User: How does this 71-residue minibinder sit on its target, bacterial signal peptidase I?

Target: MLFFYLVIYLFIGFCRYKVFKKAGREDAWAGFVPVYNAIVLSQIIKKPSWFFILFYVPFVFYYAYFVTGDKLGKGFGKGENSTVWGVIGLLTGLFVNMIAHAFGSDQFDSSAVPDETA

Starting design: SSKPIRKIFIIIKLAGQIDGLIEQIVLLLILREIEKRYPSPFIRRLREIVEESIEFVEKIIEKLEKELEND

Computed backbone of the complex, before any changes:
Amino acid sequence: MLFFYLVIYLFIGFCRYKVFKKAGREDAWAGFVPVYNAIVLSQIIKKPSWFFILFYVPFVFYYAYFVTGDKLGKGFGKGENSTVWGVIGLLTGLFVNMIAHAFGSDQFDSSAVPDETA
Amino acid sequence: SSKPIRKIFIIIKLAGQIDGLIEQIVLLLILREIEKRYPSPFIRRLREIVEESIEFVEKIIEKLEKELEND
């Protein structure tokens, strides 16, 4: 049981690592670090660093997953289809999103991510 | 009954919830440590919210695991 949970976490951690590396992060290893990966992700999608807290609030984390999936989709060149990736993020907790972006051929373009930092 | 498709969907949802649960447990441990050093009503409320989220996610995981066993 615990071993199965660890295997899942390490796999998705590797996917996050690849996504962060595509985003040009020097700290791509953050993909494996609980909590810190959410902070890095918030920065990649151009949200304030405190945005990561929303991933840990009941019901609110669905919104955070949607926004993150949508903005990552835009960064990976999905354009108007980024909303579909927002829905996928909401439904899977970003699980499918990280796999698809990590192993897909798309490159990350930070200028395509809307800048909503205050 | 489309058992293989339904099992795949259950497994995907379960994997996402497990990832989130691990994240929330680590945050809870961090908040407990912060609260010991810097007690405040704000930190206490954040810890309580994270505890509620953990309980919420644990129930989802339990439900999904039972659904997977029944298929």
């Amino acid at each position: 049981m615990l071993f199965f949970y660890l295997v899942i976490y390490l796999f998705i951690g590797f996917c996050r690592y690849k996504v962060f590396k595509k985003a040009g992060r020097e700290d791509a290893w953050a993909g494996f670090v609980p909590v810190y990966n959410a902070i890095v992700l918030s920065q990649i999608i151009k949200k304030p660093s405190w945005f990561f807290i929303l991933f840990y609030v009941p019901f609110v984390f669905y919104y955070a997953y949607f926004v993150t999936g949508d903005k990552l989709g835009k960064g990976f060149g999905k354009g108007e289809n980024s909303t579909v990736w927002g829905v996928i993020g909401l439904l899977t907790g970003l699980f499918v999103n990280m796999i698809a972006h990590a192993f897909g051929s798309d490159q990350f373009d930070s200028s395509a991510v809307p800048d909503e930092t205050a | 009954s489309s058992k293989p498709i339904r099992k795949i969907f259950i497994i995907i949802k379960l994997a996402g919830q497990i990832d989130g649960l691990i994240e929330q447990i680590v945050l809870l441990l961090i908040l407990r440590e912060i609260e010991k050093r810097y007690p405040s009503p704000f930190i206490r409320r954040l810890r309580e919210i994270v505890e509620e989220s953990i309980e919420f996610v644990e129930k989802i995981i339990e439900k999904l695991e039972k659904e997977l066993e029944n298929d």

Model: All structures and binding effects here are computed, not measured in a laboratory. On binder helix 1, D19 forms a salt bridge with target R16, while E23 hydrogen-bonds to target Y9, N37, Y56 and the V35 backbone. Nonpolar side chains flank this pair. Helix 2 lays I49, S53, F56 and V57 against a hydrophobic stretch of the target from V57 to Y62.

User: What comes of A to N at position 15 with Q to W at position 24, both in helix 1?

Model: The pair gives a predicted loss and is dropped. Binder A15 rests against target F95, and Q24 against target Y56, but the variant cannot be placed reliably. Both replacements are larger, so crowding is plausible, though neither can be singled out.

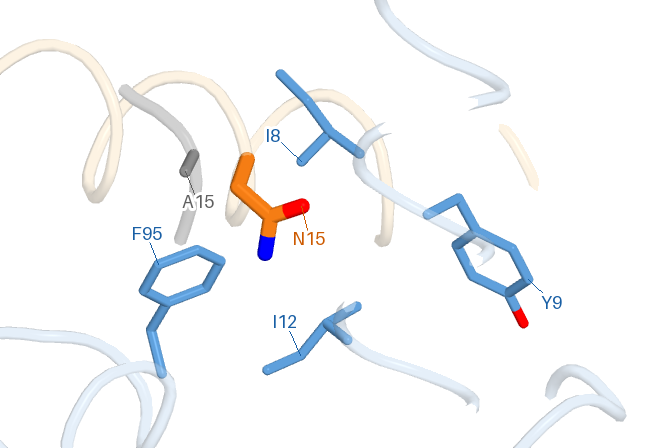
A to N at position 15, with the old side chain gray, the new one orange, and target I8, Y9, I12 and F95 blue. Each close-up shows one of several predicted models, with close polar atoms joined by dashes; some don't hold up in repeat predictions, and the text doesn't count them.

User: And E to N at position 65, in helix 2?

Model: Predicted affinity is essentially unchanged, so E65 stays. Its hydrogen bond to target Y5 gives way to a glancing contact with target M1, suggesting that the bond contributes little.

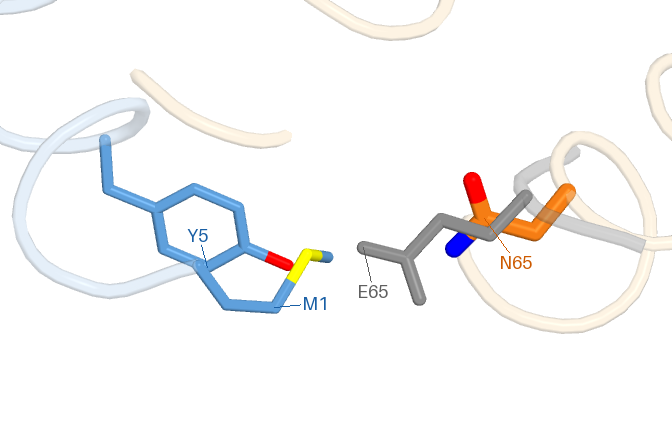
E to N at position 65, with target M1 and Y5.

User: What about D to L at position 19, in helix 1?

Model: This is predicted to destabilize the complex, and D19 is kept. The aspartate lies against target Y9 and I12 and pairs with R16. Leucine cannot form that salt bridge, which may be why no dependable binding mode emerges.

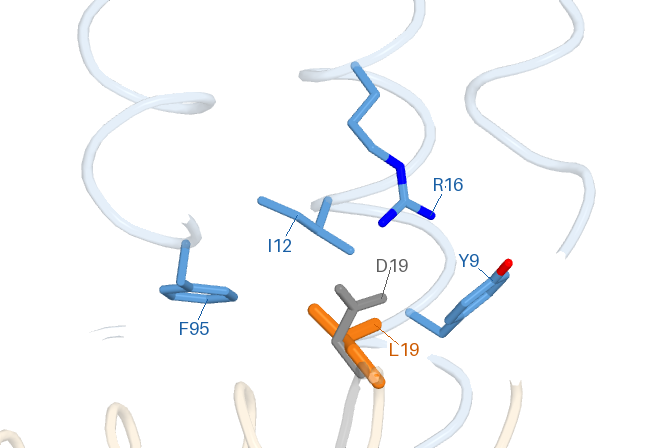
D to L at position 19, with target Y9, I12 and R16.

User: How does Q to N at position 24 fare?

Model: The modelled interface improves, making this the best design so far. Glutamine leans on target Y56, whereas the shorter asparagine only grazes F55 and Y56. A shorter side chain may let the helix settle more easily.

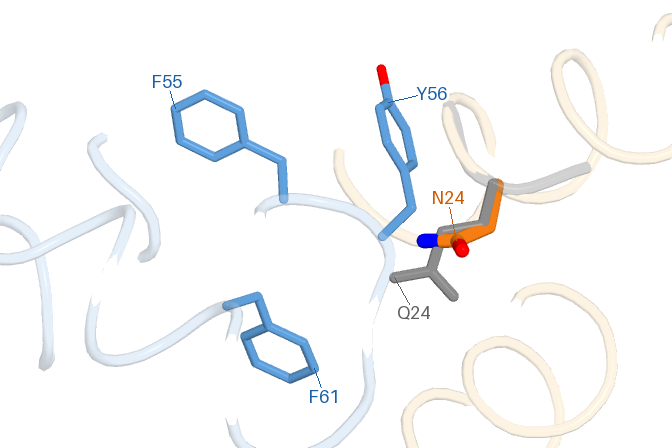
Q to N at position 24, with target F55, Y56 and F61.

User: What does K to S at position 13, in helix 1, do?

Model: Predicted affinity decreases, so the mutation is set aside. Binder K13 only brushes target L91, yet the serine variant has no reliable placement. So faint a contact does not explain the loss.

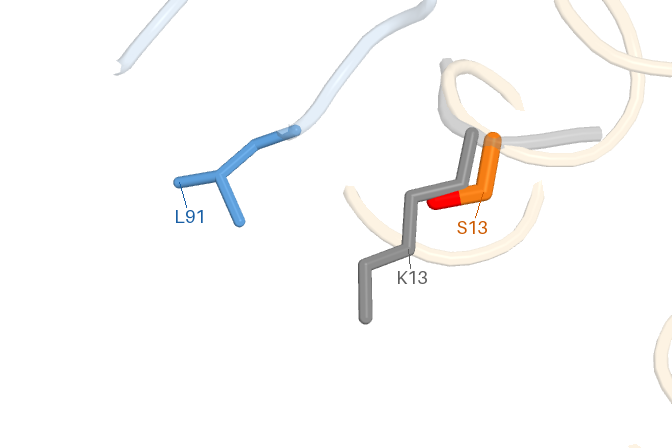
K to S at position 13, with target L91.

User: And its neighbor, I to A at position 12?

Model: This step brings a large predicted gain and is carried forward. Isoleucine contacts target T92; alanine meets target F95 instead, and binder F9 now reaches target L91. Removing a bulky, branched side chain probably lets this end of the helix fit more closely.

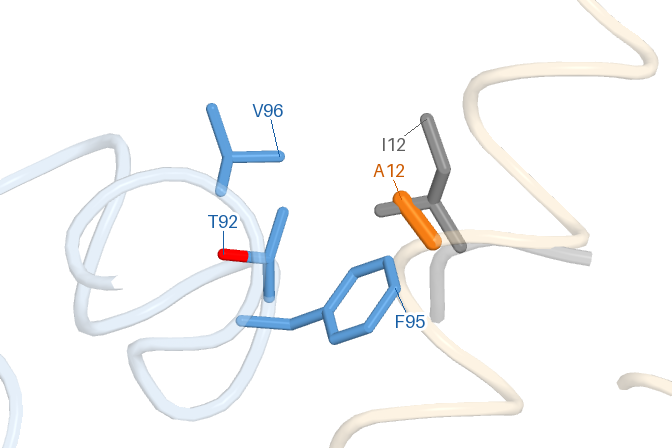
I to A at position 12, with target T92, F95 and V96.

User: What happens with E to Q at position 23?

Model: The calculation disfavors it, and E23 remains. Glutamine keeps the hydrogen bonds to target N37, Y56 and the V35 backbone but loses target Y9, and binder A12 comes away from target F95. A carboxylate, with two accepting oxygens, seems to suit this cluster of donors better than an amide.

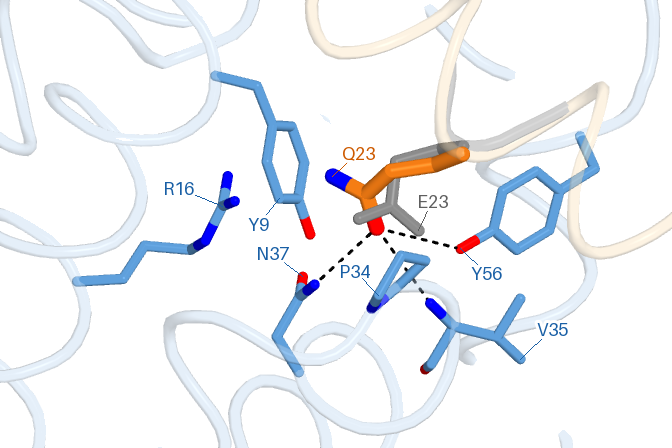
E to Q at position 23, with target Y9, V35, N37 and Y56.

User: How about F to L at position 9, in helix 1?

Model: The prediction is about level, so F9 is retained. Leucine gives up the ring's contact with target L91, but binder K13 picks up L91 and binder A12 gains target T92. These shifts may offset each other.

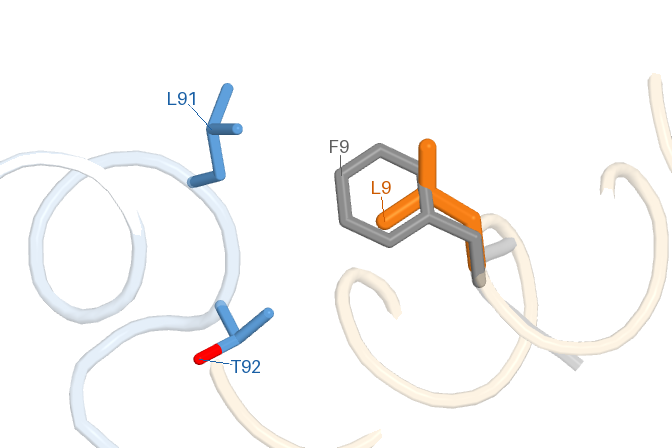
F to L at position 9, with target L91 and T92.

User: What if a step combines F to S at position 9, L to T at position 21, N to I at position 24 and S to I at position 53?

Model: The modelled interface deteriorates sharply, and none is kept. Beforehand, these binder residues touch target L91, Y5 (lightly), Y56 and P58, respectively; afterwards, the docking is uncertain. Two hydrophobic side chains shrink and two small polar ones become bulky, so lost packing or crowding could be responsible.

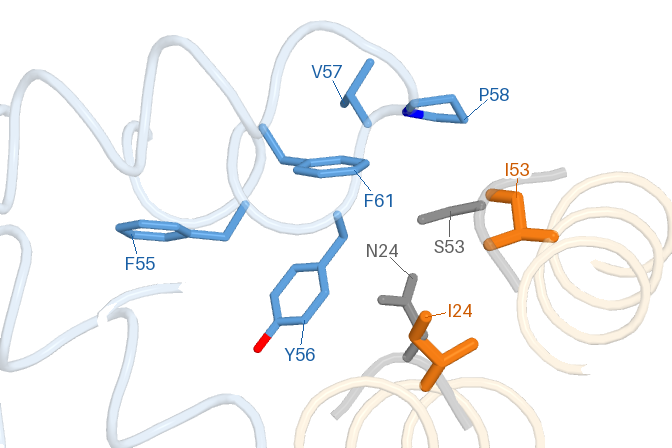
S to I at position 53 and N to I at position 24, with target Y56 and P58.

User: And V to F at position 57, in helix 2?

Model: That is a predicted loss, so valine stays. Both side chains contact target F61, but with phenylalanine, binder F56 loses a contact with target P58. The large ring may nudge its neighbor out of place.

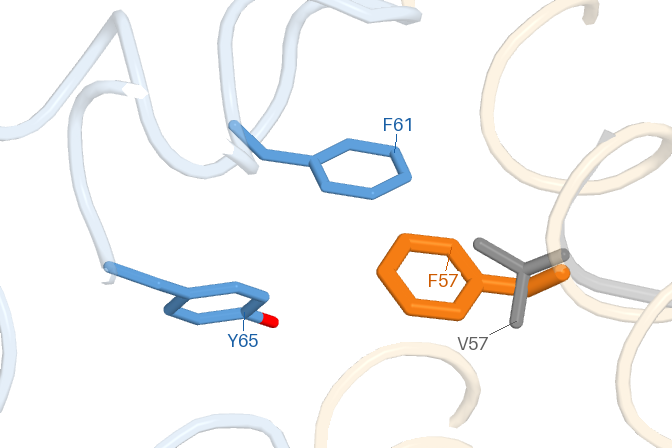
V to F at position 57, with target F61 and Y65.

User: What follows from N to D at position 24?

Model: The calculation shows no real preference, and N24 stays. In the best design so far it rests on target Y56, while aspartate skims F55 and Y56. The two are similar in size, so length may matter more here than charge.

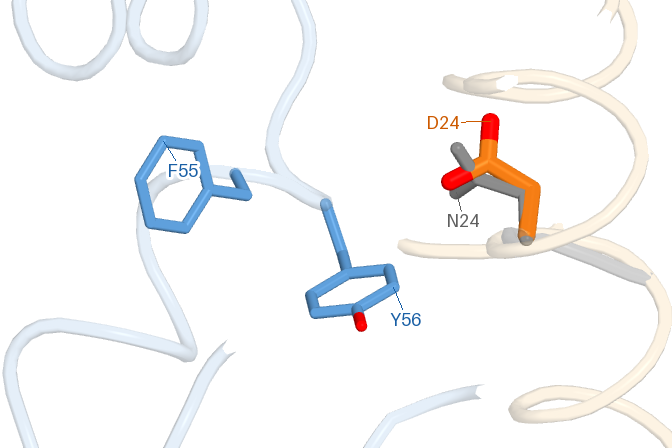
N to D at position 24, with target F55 and Y56.

User: What about E to K at position 23?

Model: Predicted affinity decreases steeply, and glutamate is kept. The variant finds no convincing position on the target. Lysine cannot accept the hydrogen bonds that glutamate does, and its positive charge may be unwelcome near target R16.

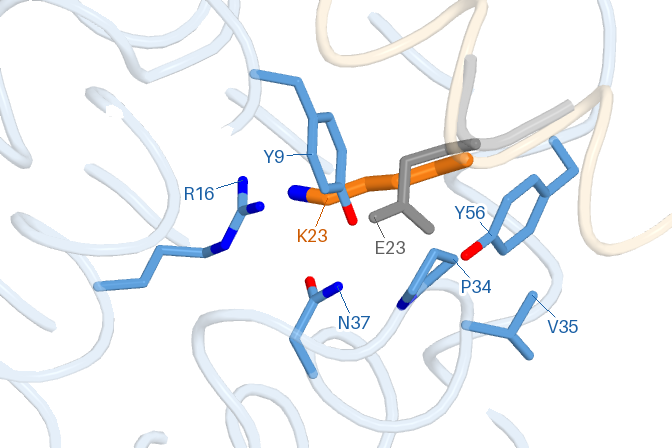
E to K at position 23, laid onto the earlier design's pose, with target Y9, R16, N37 and Y56.

User: How does E to Q at position 23 fare alongside E to K at position 65?

Model: Together they are predicted to destabilize the complex, and both are dropped. Binder Q23 again loses target Y9. Binder K65 hydrogen-bonds to target Y5, which E65 now only grazes, but this apparently does not compensate.

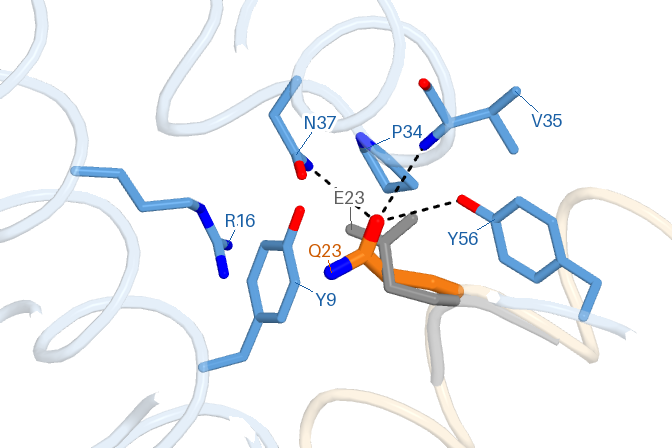
E to Q at position 23, with target Y9, P34, N37 and Y56.

User: And Q to H at position 17, in helix 1, with V to I at position 57?

Model: The calculation favors this pair, which joins the best design so far. Binder H17 trades glutamine's faint contact with target F61 for a hydrogen bond to target Y62, while I57 stays against F61. Binder A12 gains target T92, and binder F56 loses target P58. That contact also disappears with phenylalanine at position 57, so its loss need not be decisive. Either mutation could supply the gain.

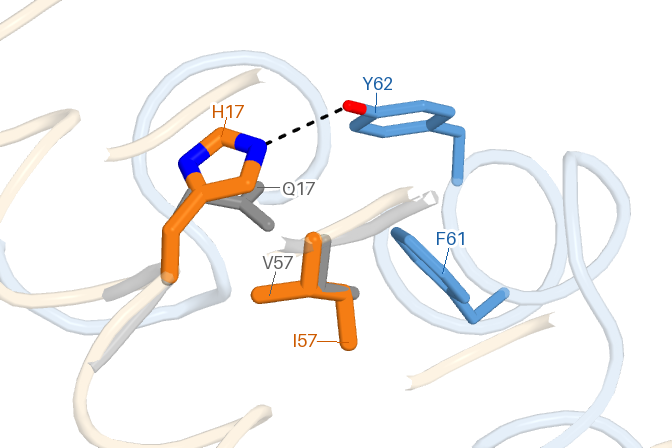
V to I at position 57 and Q to H at position 17, with target F61 and Y62.

User: What comes of E to I at position 23 with F to H at position 56?

Model: The result is a large predicted loss, and neither is adopted. No trustworthy complex emerges. Isoleucine cannot make the hydrogen bonds of binder E23, and histidine is more polar than the ring that nestles against target F59, F61 and Y62. Both could hurt, but their effects are not separated.

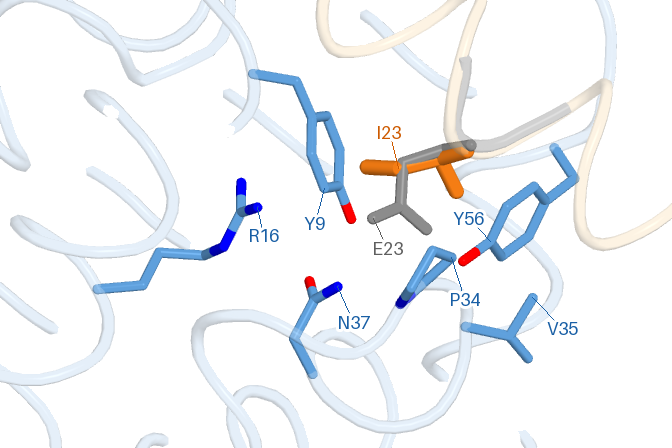
E to I at position 23, laid onto the earlier design's pose, with target Y9, V35, N37 and Y56.

User: What about F to L at position 9, K to S at position 13, L to M at position 27 and L to F at position 46?

Model: Predicted affinity increases, and all four are kept. On helix 1, L9 holds the contact with target L91, S13 hydrogen-bonds to that residue's backbone, and M27 covers target V35 and Y56 as leucine does. On helix 2, F46 reaches target I53 and Y56, where leucine has no lasting contact. Binder I30 gains target V35, while E23 loses its packing against target Y56 and E65 its hydrogen bond to target Y5.

No single mutation can be credited. Tried alone in earlier designs, L9 is neutral and S13 is disfavored, so context appears to matter.

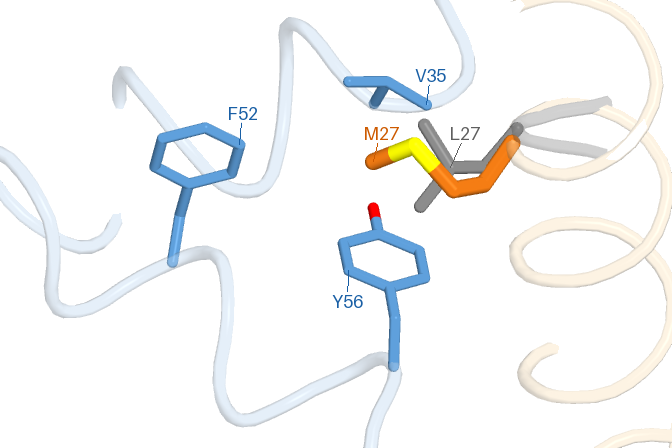
L to M at position 27, with target V35, F52 and Y56.

User: Which design is best overall?

Model: The one from that step, with a confidently modelled interface and a large predicted gain over the start. It carries L9, A12, S13, H17, N24, M27, F46 and I57.

Final design: SSKPIRKILIIASLAGHIDGLIENIVMLLILREIEKRYPSPFIRRFREIVEESIEFIEKIIEKLEKELEND

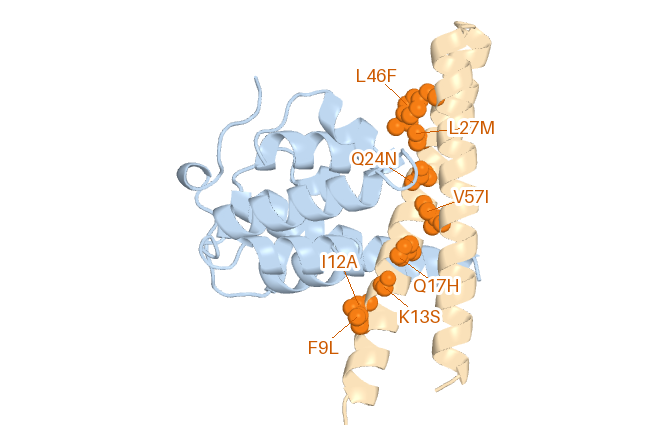
The whole final complex, with the target pale blue, the binder pale orange and side chains that differ from the start as orange spheres.

User: What does this target want from a binder?

Model: The predictions favor two acidic anchors on the binder: D19 facing target R16, and E23 bonding to target Y9, N37, Y56 and the V35 backbone. They also favor a small side chain at position 12 and a short polar one at position 24.

Around these, the favored design is mostly hydrophobic, with binder I18, L21 and I22 on target Y5, M27 and F46 on target Y56, and F56 and I57 on target F61. Binder S13 and H17 add hydrogen bonds, though they, like M27, F46 and I57, are supported only in combination.

The calculations argue against removing either anchor's charge, reversing it at position 23, or placing isoleucine at position 12 or phenylalanine at position 57.